# A nanobody against an HTH TetR-type domain-containing protein

The target is an HTH TetR-type domain-containing protein. Its site consists mostly of helices, with an adjoining loop.

Target sequence: MGRPADPGRRKRTLARAADYVLANGLAGLSLRPLAAALGTSPRMLLYDFGSKQELVAAVLAEARRRGAARVAEELLPGTATPEERLRGIWAWISAPERAPYVRLFFEVHADAIAHPENYGELGDVVAEWCDTLGVTFRDLADGPADTVTPTMVMALVRGLLLDLAVTGDRERADRAVERFAALLAAGGPLTSPSAGSGT

Starting nanobody: ELQLVESGGGLVQAGGSLTVSCAASGRLSNYAVLGWSRQAPGKERELVAGIAYNGRLYYADTVKGRFTISRDNAKNTLYLQMNSLKPEDTAMYYCAAGFLSFRLDYFQYWGQGTQVTVSG

Modelled complex:
């Protein structure tokens, strides 16, 4: 502890640790194999990050940064219809190169359900992932007050991503997305209470 | 290239109230986290309040119960309502936006700040 931490080393180590976690999954992460893969020591990892818990939190934040930030600003034009946005989001998030990120997302959520004590002190990593994902679906809202439609679409996409990850059945998942896109195009899955009486 | 511009700072008596605002050149709803930080002379910048896309809130212990962060998506504006102000709240207040968490290191865009001075 006699010399200051190297911020550049921490940043480079973080980037490589995120690569490792994306390739190997959260459930397999331990300090010795990670340190060996990165060409460093467990002691140096703990020196740079403070604790294993802080290292894990930083790595998950970096993985999230890679997967989500550009979608929020760059993926879809503001003039796209809700069904066009759903199709675009699905095409992007379900692409094979993003499968490691999707797997990590589900691993983190399952771990947080089983061990909630490990996540509250880490800046609520699960809530942070949900906030980042919520921005991805923000433009599916039916007006500024509508939080329900983005929630429904987010649940659909998450469920189909899990199904795709387990079964590999892309054609069935794609058909499900297309069916829901058609429902959005027809005025969405929700109707006002008075709409049923007029049909 | 988000531009953030704070306003509403000024001189206020101890015990008083003040609201600072943050206007943005782009949609604030594009960001997972928004926040207010402050820096007093000779001190490090600290995050005082944050609001996430899904409504999750953060407050520093030193301001909890006295400060309220809010956003108005229709006006594209972030607010900090400061009540029961104390001389130690005197600082430059900065608006921030980011994609990751309420940690200062992870905020990506910052405004130039607005001065709040609490006398008495």

Numbering is sequential along each chain, not by an antibody scheme, and every change is in the binder. All structures, and all gains, losses and ties in binding, are computational estimates rather than measurements.

## CDR3 and its neighbouring loops

Problem: Where does the p.Leu100Asp variant stand relative to the starting design?

Solution: Behind it in predicted binding. In CDR3, Leu100 rests against target Arg64 and Arg65, and its backbone hydrogen-bonds to Arg64. Aspartate might seem to suit arginines, but the variant cannot be placed reliably, suggesting that nonpolar packing matters more here.

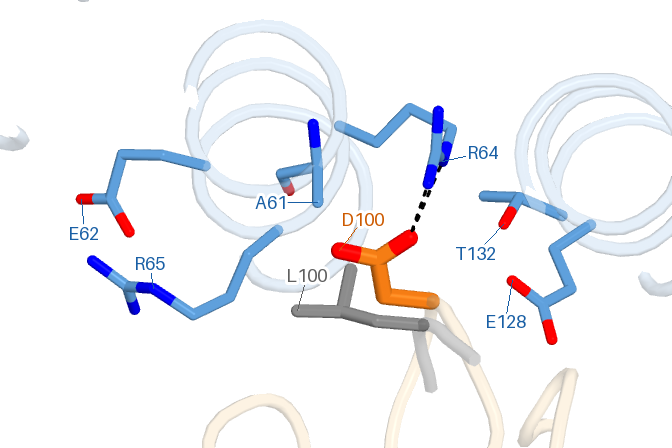
The p.Leu100Asp change, with the old side chain gray, the new one orange, and target residues, including Arg64 and Arg65, blue. Throughout, dashed lines are the polar contacts of just the one model drawn; some don't hold up in repeat predictions, and the text doesn't count them.

Problem: p.Phe99Tyr with p.Leu100Val: keep or toss?

Solution: Keep; predicted binding improves, and this becomes the working design. Binder Tyr99 retains the backbone hydrogen bond to target Thr132 and adds packing on Ala69 and Ala72. Binder Val100 loses leucine's backbone bond but touches target Ala61 as well as both arginines. Broader packing may explain the gain, through either change or both.

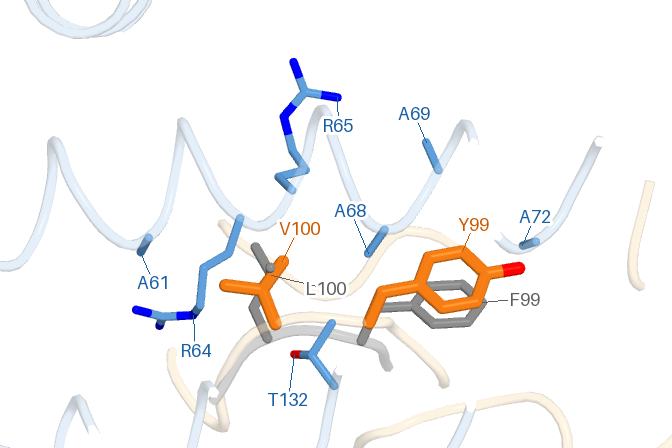
The p.Phe99Tyr and p.Leu100Val changes, with target Ala61, Arg65, Ala69 and Ala72.

Problem: Is binding impaired by p.Tyr31Pro with p.Ala52Ile?

Solution: Yes, severely, in the prediction. Binder Tyr31 only grazes target Val135, while binder Ala52 sits against target Asp131. The variant has no dependable pose. Proline may distort CDR1, or isoleucine may crowd CDR2's close approach.

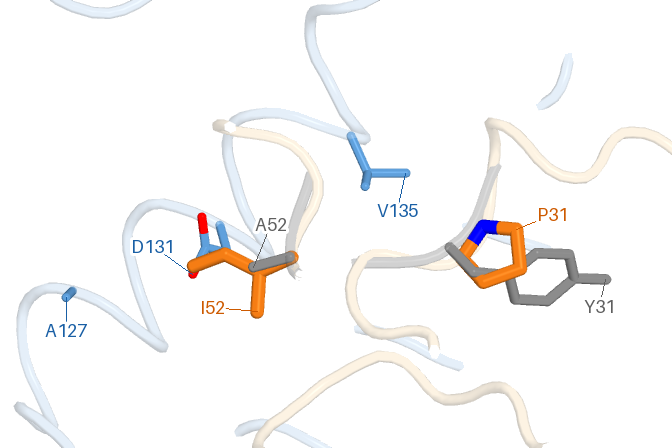
The p.Tyr31Pro and p.Ala52Ile changes laid onto the earlier pose, with target Asp131 and Val135.

Problem: Does p.Val100Phe with p.Arg103Asp improve or worsen binding?

Solution: Neither; it is computed to be about neutral, so the working design stands. The pose shifts, and binder Phe100 meets target Ala68, Glu128 and Trp129. Binder Arg103's salt bridge to target Glu54 disappears, and aspartate finds no lasting partner. New packing may offset lost charge pairing.

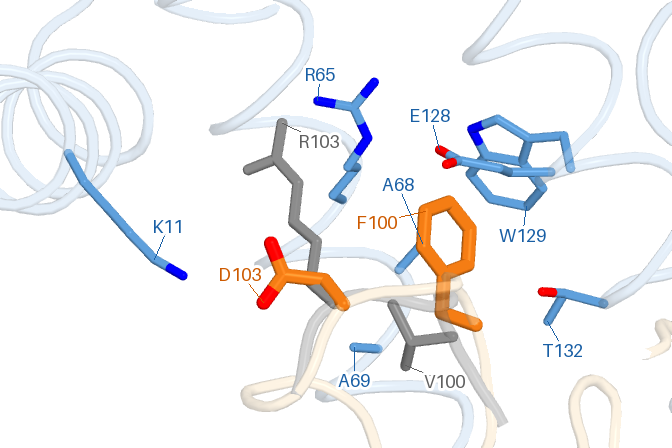
The p.Val100Phe and p.Arg103Asp changes, with the old binder laid onto the new pose near target Ala68, Glu128 and Trp129.

## The charged and aromatic contacts

Problem: Is the p.Asn30Asp variant worth pursuing?

Solution: Yes, it is predicted to bind better and becomes the working design. In CDR1, Asn30's hydrogen bond to target Arg138 becomes a salt bridge, a plausible benefit of adding negative charge at nearly the same size. The pose also shifts, bringing binder Tyr53 onto target Pro144 and binder Tyr99 onto target Leu76.

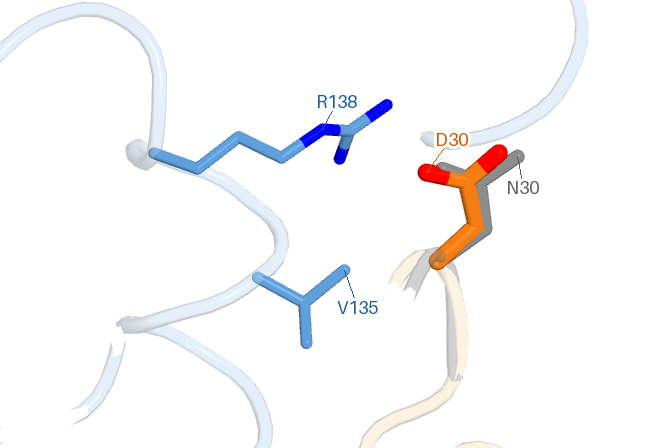
The p.Asn30Asp change, with the old binder laid onto the new pose near target Val135 and Arg138.

Problem: Would p.Arg56Ser with p.Arg103Tyr make the nanobody bind any differently?

Solution: Yes, far more weakly, as modelled. Binder Arg56 and Arg103 form salt bridges with target Asp131 and Glu62, respectively. Neither replacement carries the charge to do so, which may be why no convincing pose emerges.

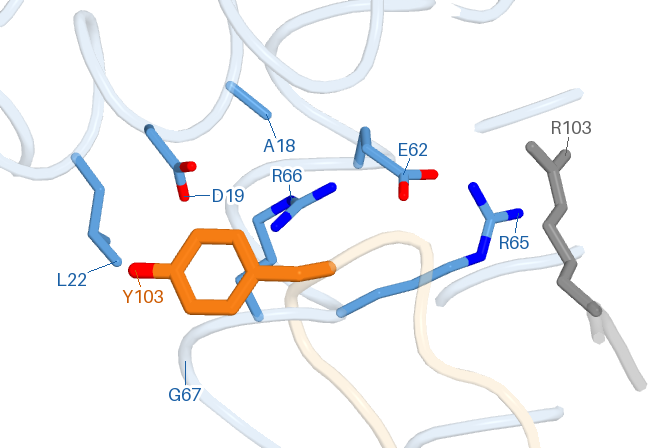
The p.Arg103Tyr change laid onto the earlier pose, with target Glu62, Arg65 and Arg66.

Problem: Where does p.Tyr53Arg with p.Tyr106Arg stand relative to the working design?

Solution: Far behind in predicted binding. Binder Tyr53 covers target Gly134, Val135 and Pro144. Binder Tyr106 hydrogen-bonds to target Glu62 and lies against Arg65 and Ala69. The variant's placement is uncertain, but losing both rings and adding positive charge near target arginines could be costly.

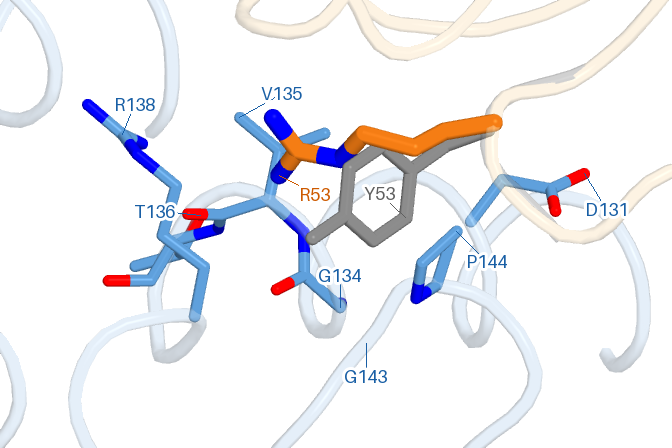
The p.Tyr53Arg change laid onto the earlier pose, with target Gly134, Val135, Arg138 and Pro144.

Problem: p.Asp30Phe with p.Arg56Leu: keep or toss?

Solution: Toss; computed binding worsens sharply, without a trustworthy pose. These hydrophobic side chains cannot reproduce the salt bridges to target Arg138 and Asp131, and either loss could be responsible.

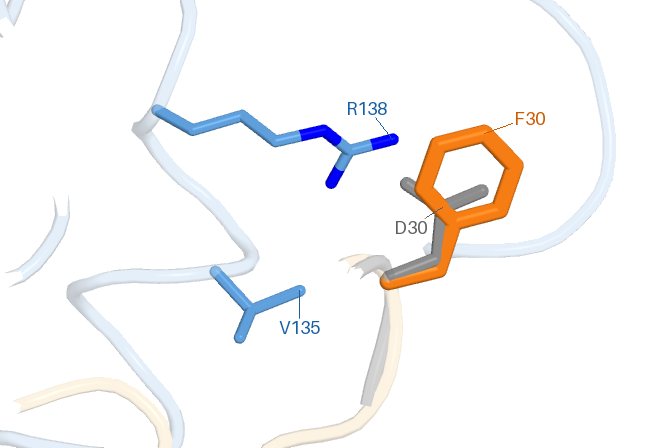
The p.Asp30Phe change laid onto the earlier pose, with target Val135 and Arg138.

Problem: Is binding impaired by p.Asp30Gln with p.Tyr53Trp?

Solution: Yes, it is predicted to weaken. Binder Gln30 gives up the bridge to target Arg138 and merely brushes Val135. Binder Trp53 packs broadly and hydrogen-bonds to the backbone of target Asp131, but the pose shifts and binder Asn54 loses its hydrogen bond to that residue. The larger ring's contacts apparently do not cover the losses.

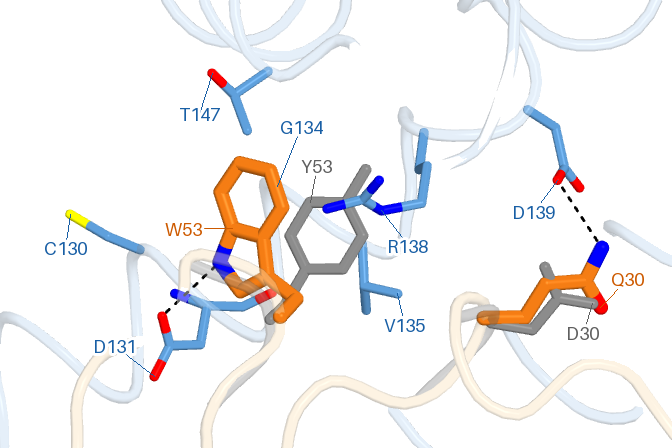
The p.Asp30Gln and p.Tyr53Trp changes, with the old binder laid onto the new pose near target Asp131, Val135 and Arg138.

## CDR2 around target Asp131

Problem: Does p.Ala52Val with p.Asn54Ile improve or worsen binding?

Solution: It greatly worsens predicted binding. Binder Ala52 touches target Asp131, and binder Asn54 hydrogen-bonds to that residue and to target Cys130's backbone. No reliable pose remains. Isoleucine's side chain cannot make those bonds, and branching near the backbone may fit poorly at either position.

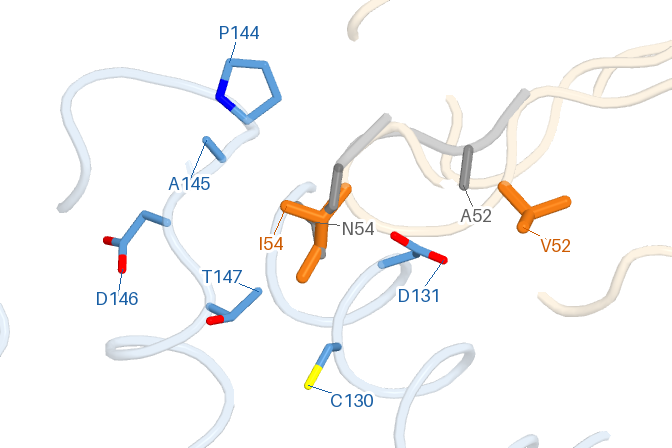
The p.Ala52Val and p.Asn54Ile changes laid onto the earlier pose, with target Cys130 and Asp131.

Problem: Is the variant with p.Tyr53Pro and p.Asn54Gly worth pursuing?

Solution: No, it is expected to bind far worse. The pose shifts, and neither new residue holds a steady contact. CDR2 loses the tyrosine's packing and the asparagine's hydrogen bonds, and proline and glycine may also reshape the loop.

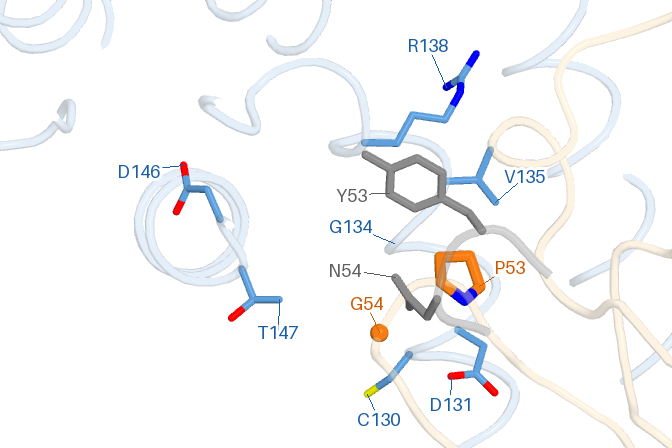
The p.Tyr53Pro and p.Asn54Gly changes, with target Cys130, Asp131, Gly134 and Val135.

Problem: Would p.Arg27Lys with p.Asn54Met make the nanobody bind any differently?

Solution: Yes, more strongly by prediction, and both changes enter the working design. Binder Arg27 lies near the similarly charged target Arg138, whereas Lys27 has no persistent contact. Binder Met54 trades asparagine's hydrogen bonds for packing against target Cys130, Asp131, Pro144, Thr147 and Pro150, while its backbone bonds to Asp131. Methionine's flexible reach, reduced repulsion or both may help.

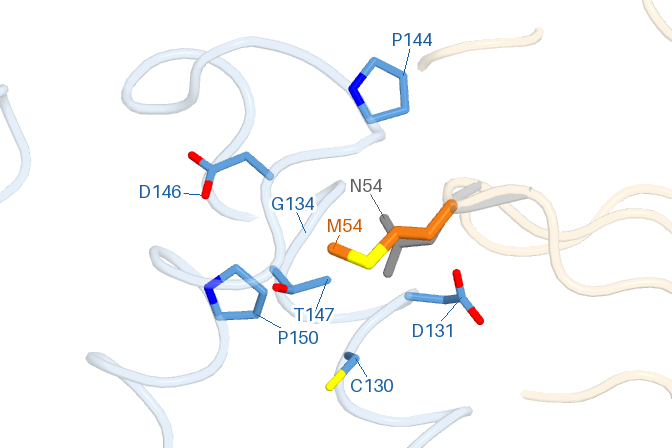
The p.Asn54Met change, with target Cys130, Pro144, Thr147 and Pro150.

## The wider binding face

Problem: Where does p.Tyr53Phe with p.Tyr106Phe stand relative to the working design?

Solution: About level in predicted binding, so both tyrosines stay. In a shifted pose, binder Phe53 still covers target Gly134 and Val135. Binder Phe106 loses the hydrogen bond to target Glu62 but still lies against it and Arg65. The rings seem to matter more than their hydroxyls.

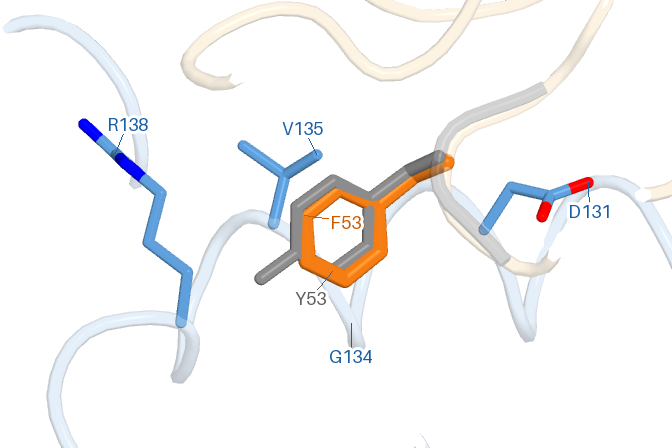
The p.Tyr53Phe change, with the old binder laid onto the new pose near target Gly134, Val135 and Arg138.

Problem: p.Met54Asp with p.Tyr99Trp: keep or toss?

Solution: Toss; modelled binding falls steeply, and the pose is unresolved. Aspartate replaces methionine's packing with a negative charge near target Asp131. Tryptophan may also be too bulky where binder Tyr99 meets target Ala72 and Leu76. Either could explain the drop.

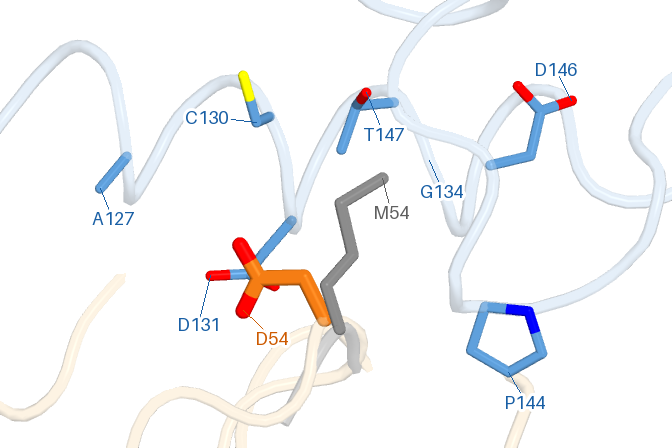
The p.Met54Asp change laid onto the earlier pose, with target Asp131, Pro144 and Asp146.

Problem: Is binding impaired by p.Gln108Tyr?

Solution: No, predicted binding is roughly preserved, and the working design keeps Gln108. That glutamine hydrogen-bonds to target Glu73. Tyrosine instead rests on target Glu73 and Ala69 and bonds to the latter's backbone, apparently an even trade.

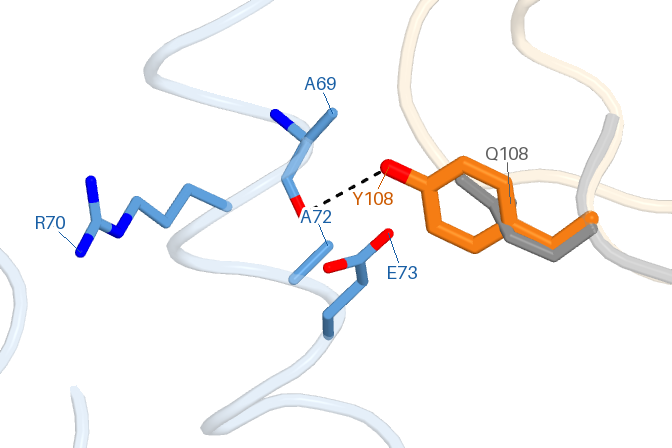
The p.Gln108Tyr change, with target Ala69 and Glu73.

Problem: Does p.Asp30Ala with p.Arg56Lys improve or worsen binding?

Solution: It worsens computed binding. Binder Ala30 still touches target Arg138 but cannot form a salt bridge. The pose shifts, and binder Lys56 pairs with target Asp124 instead of Asp131. Conserving a charge need not conserve its partner, though neither change is isolated here.

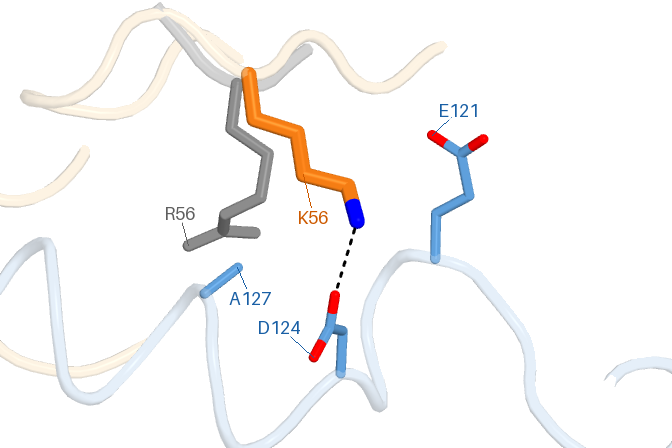
The p.Arg56Lys change, with the old binder laid onto the new pose near target Glu121, Asp124 and Ala127.

Problem: Is the p.Tyr53Leu variant worth pursuing?

Solution: No, it is predicted to bind far worse. Binder Leu53 touches target Val135 and Arg138 but misses Gly134 and Pro144. As the pose shifts, binder Met54 loses its hold on target Cys130 and Asp131. A flat ring at 53 may therefore help seat its neighbour too.

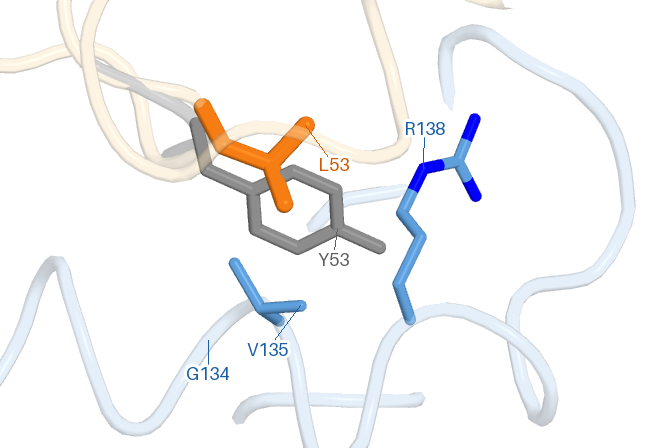
The p.Tyr53Leu change, with the old binder laid onto the new pose near target Gly134, Val135 and Arg138.

## The whole interface

The best design carries p.Arg27Lys, p.Asn30Asp, p.Asn54Met, p.Phe99Tyr and p.Leu100Val. It is predicted to bind far better than the start, with moderate confidence in the modelled interface.

Final nanobody: ELQLVESGGGLVQAGGSLTVSCAASGKLSDYAVLGWSRQAPGKERELVAGIAYMGRLYYADTVKGRFTISRDNAKNTLYLQMNSLKPEDTAMYYCAAGYVSFRLDYFQYWGQGTQVTVSG

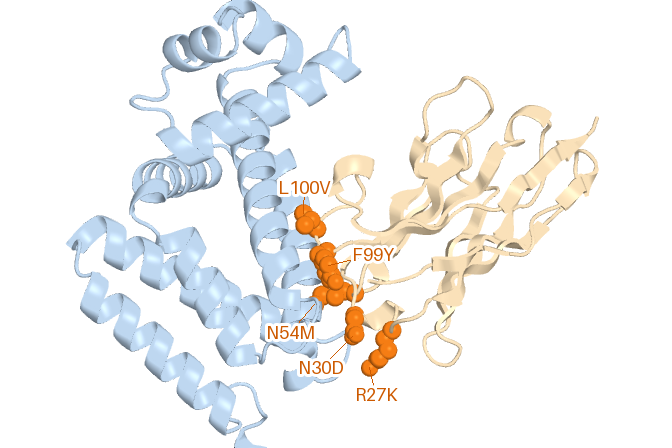
The final complex, with the target pale blue, the binder pale orange and side chains that differ from the start as orange spheres.

The predictions favor a binder that combines charge pairing with close packing. In CDR1, they favor aspartate at 30 facing target Arg138, the only gain traced to a single change. In CDR2, they favor a small Ala52, a tyrosine or phenylalanine ring at 53, a flexible nonpolar Met54, and Arg56 opposite target Asp131. In CDR3, they favor Tyr99, a nonpolar residue such as valine at 100, and an aromatic ring at 106, while 108 accepts glutamine or tyrosine.

The clearest things to avoid are leucine at 53 and aspartate at 100. Paired changes also argue, less directly, against removing the charges at 30 and 56, enlarging 52, placing aspartate at 54, or putting proline at 31 or 53.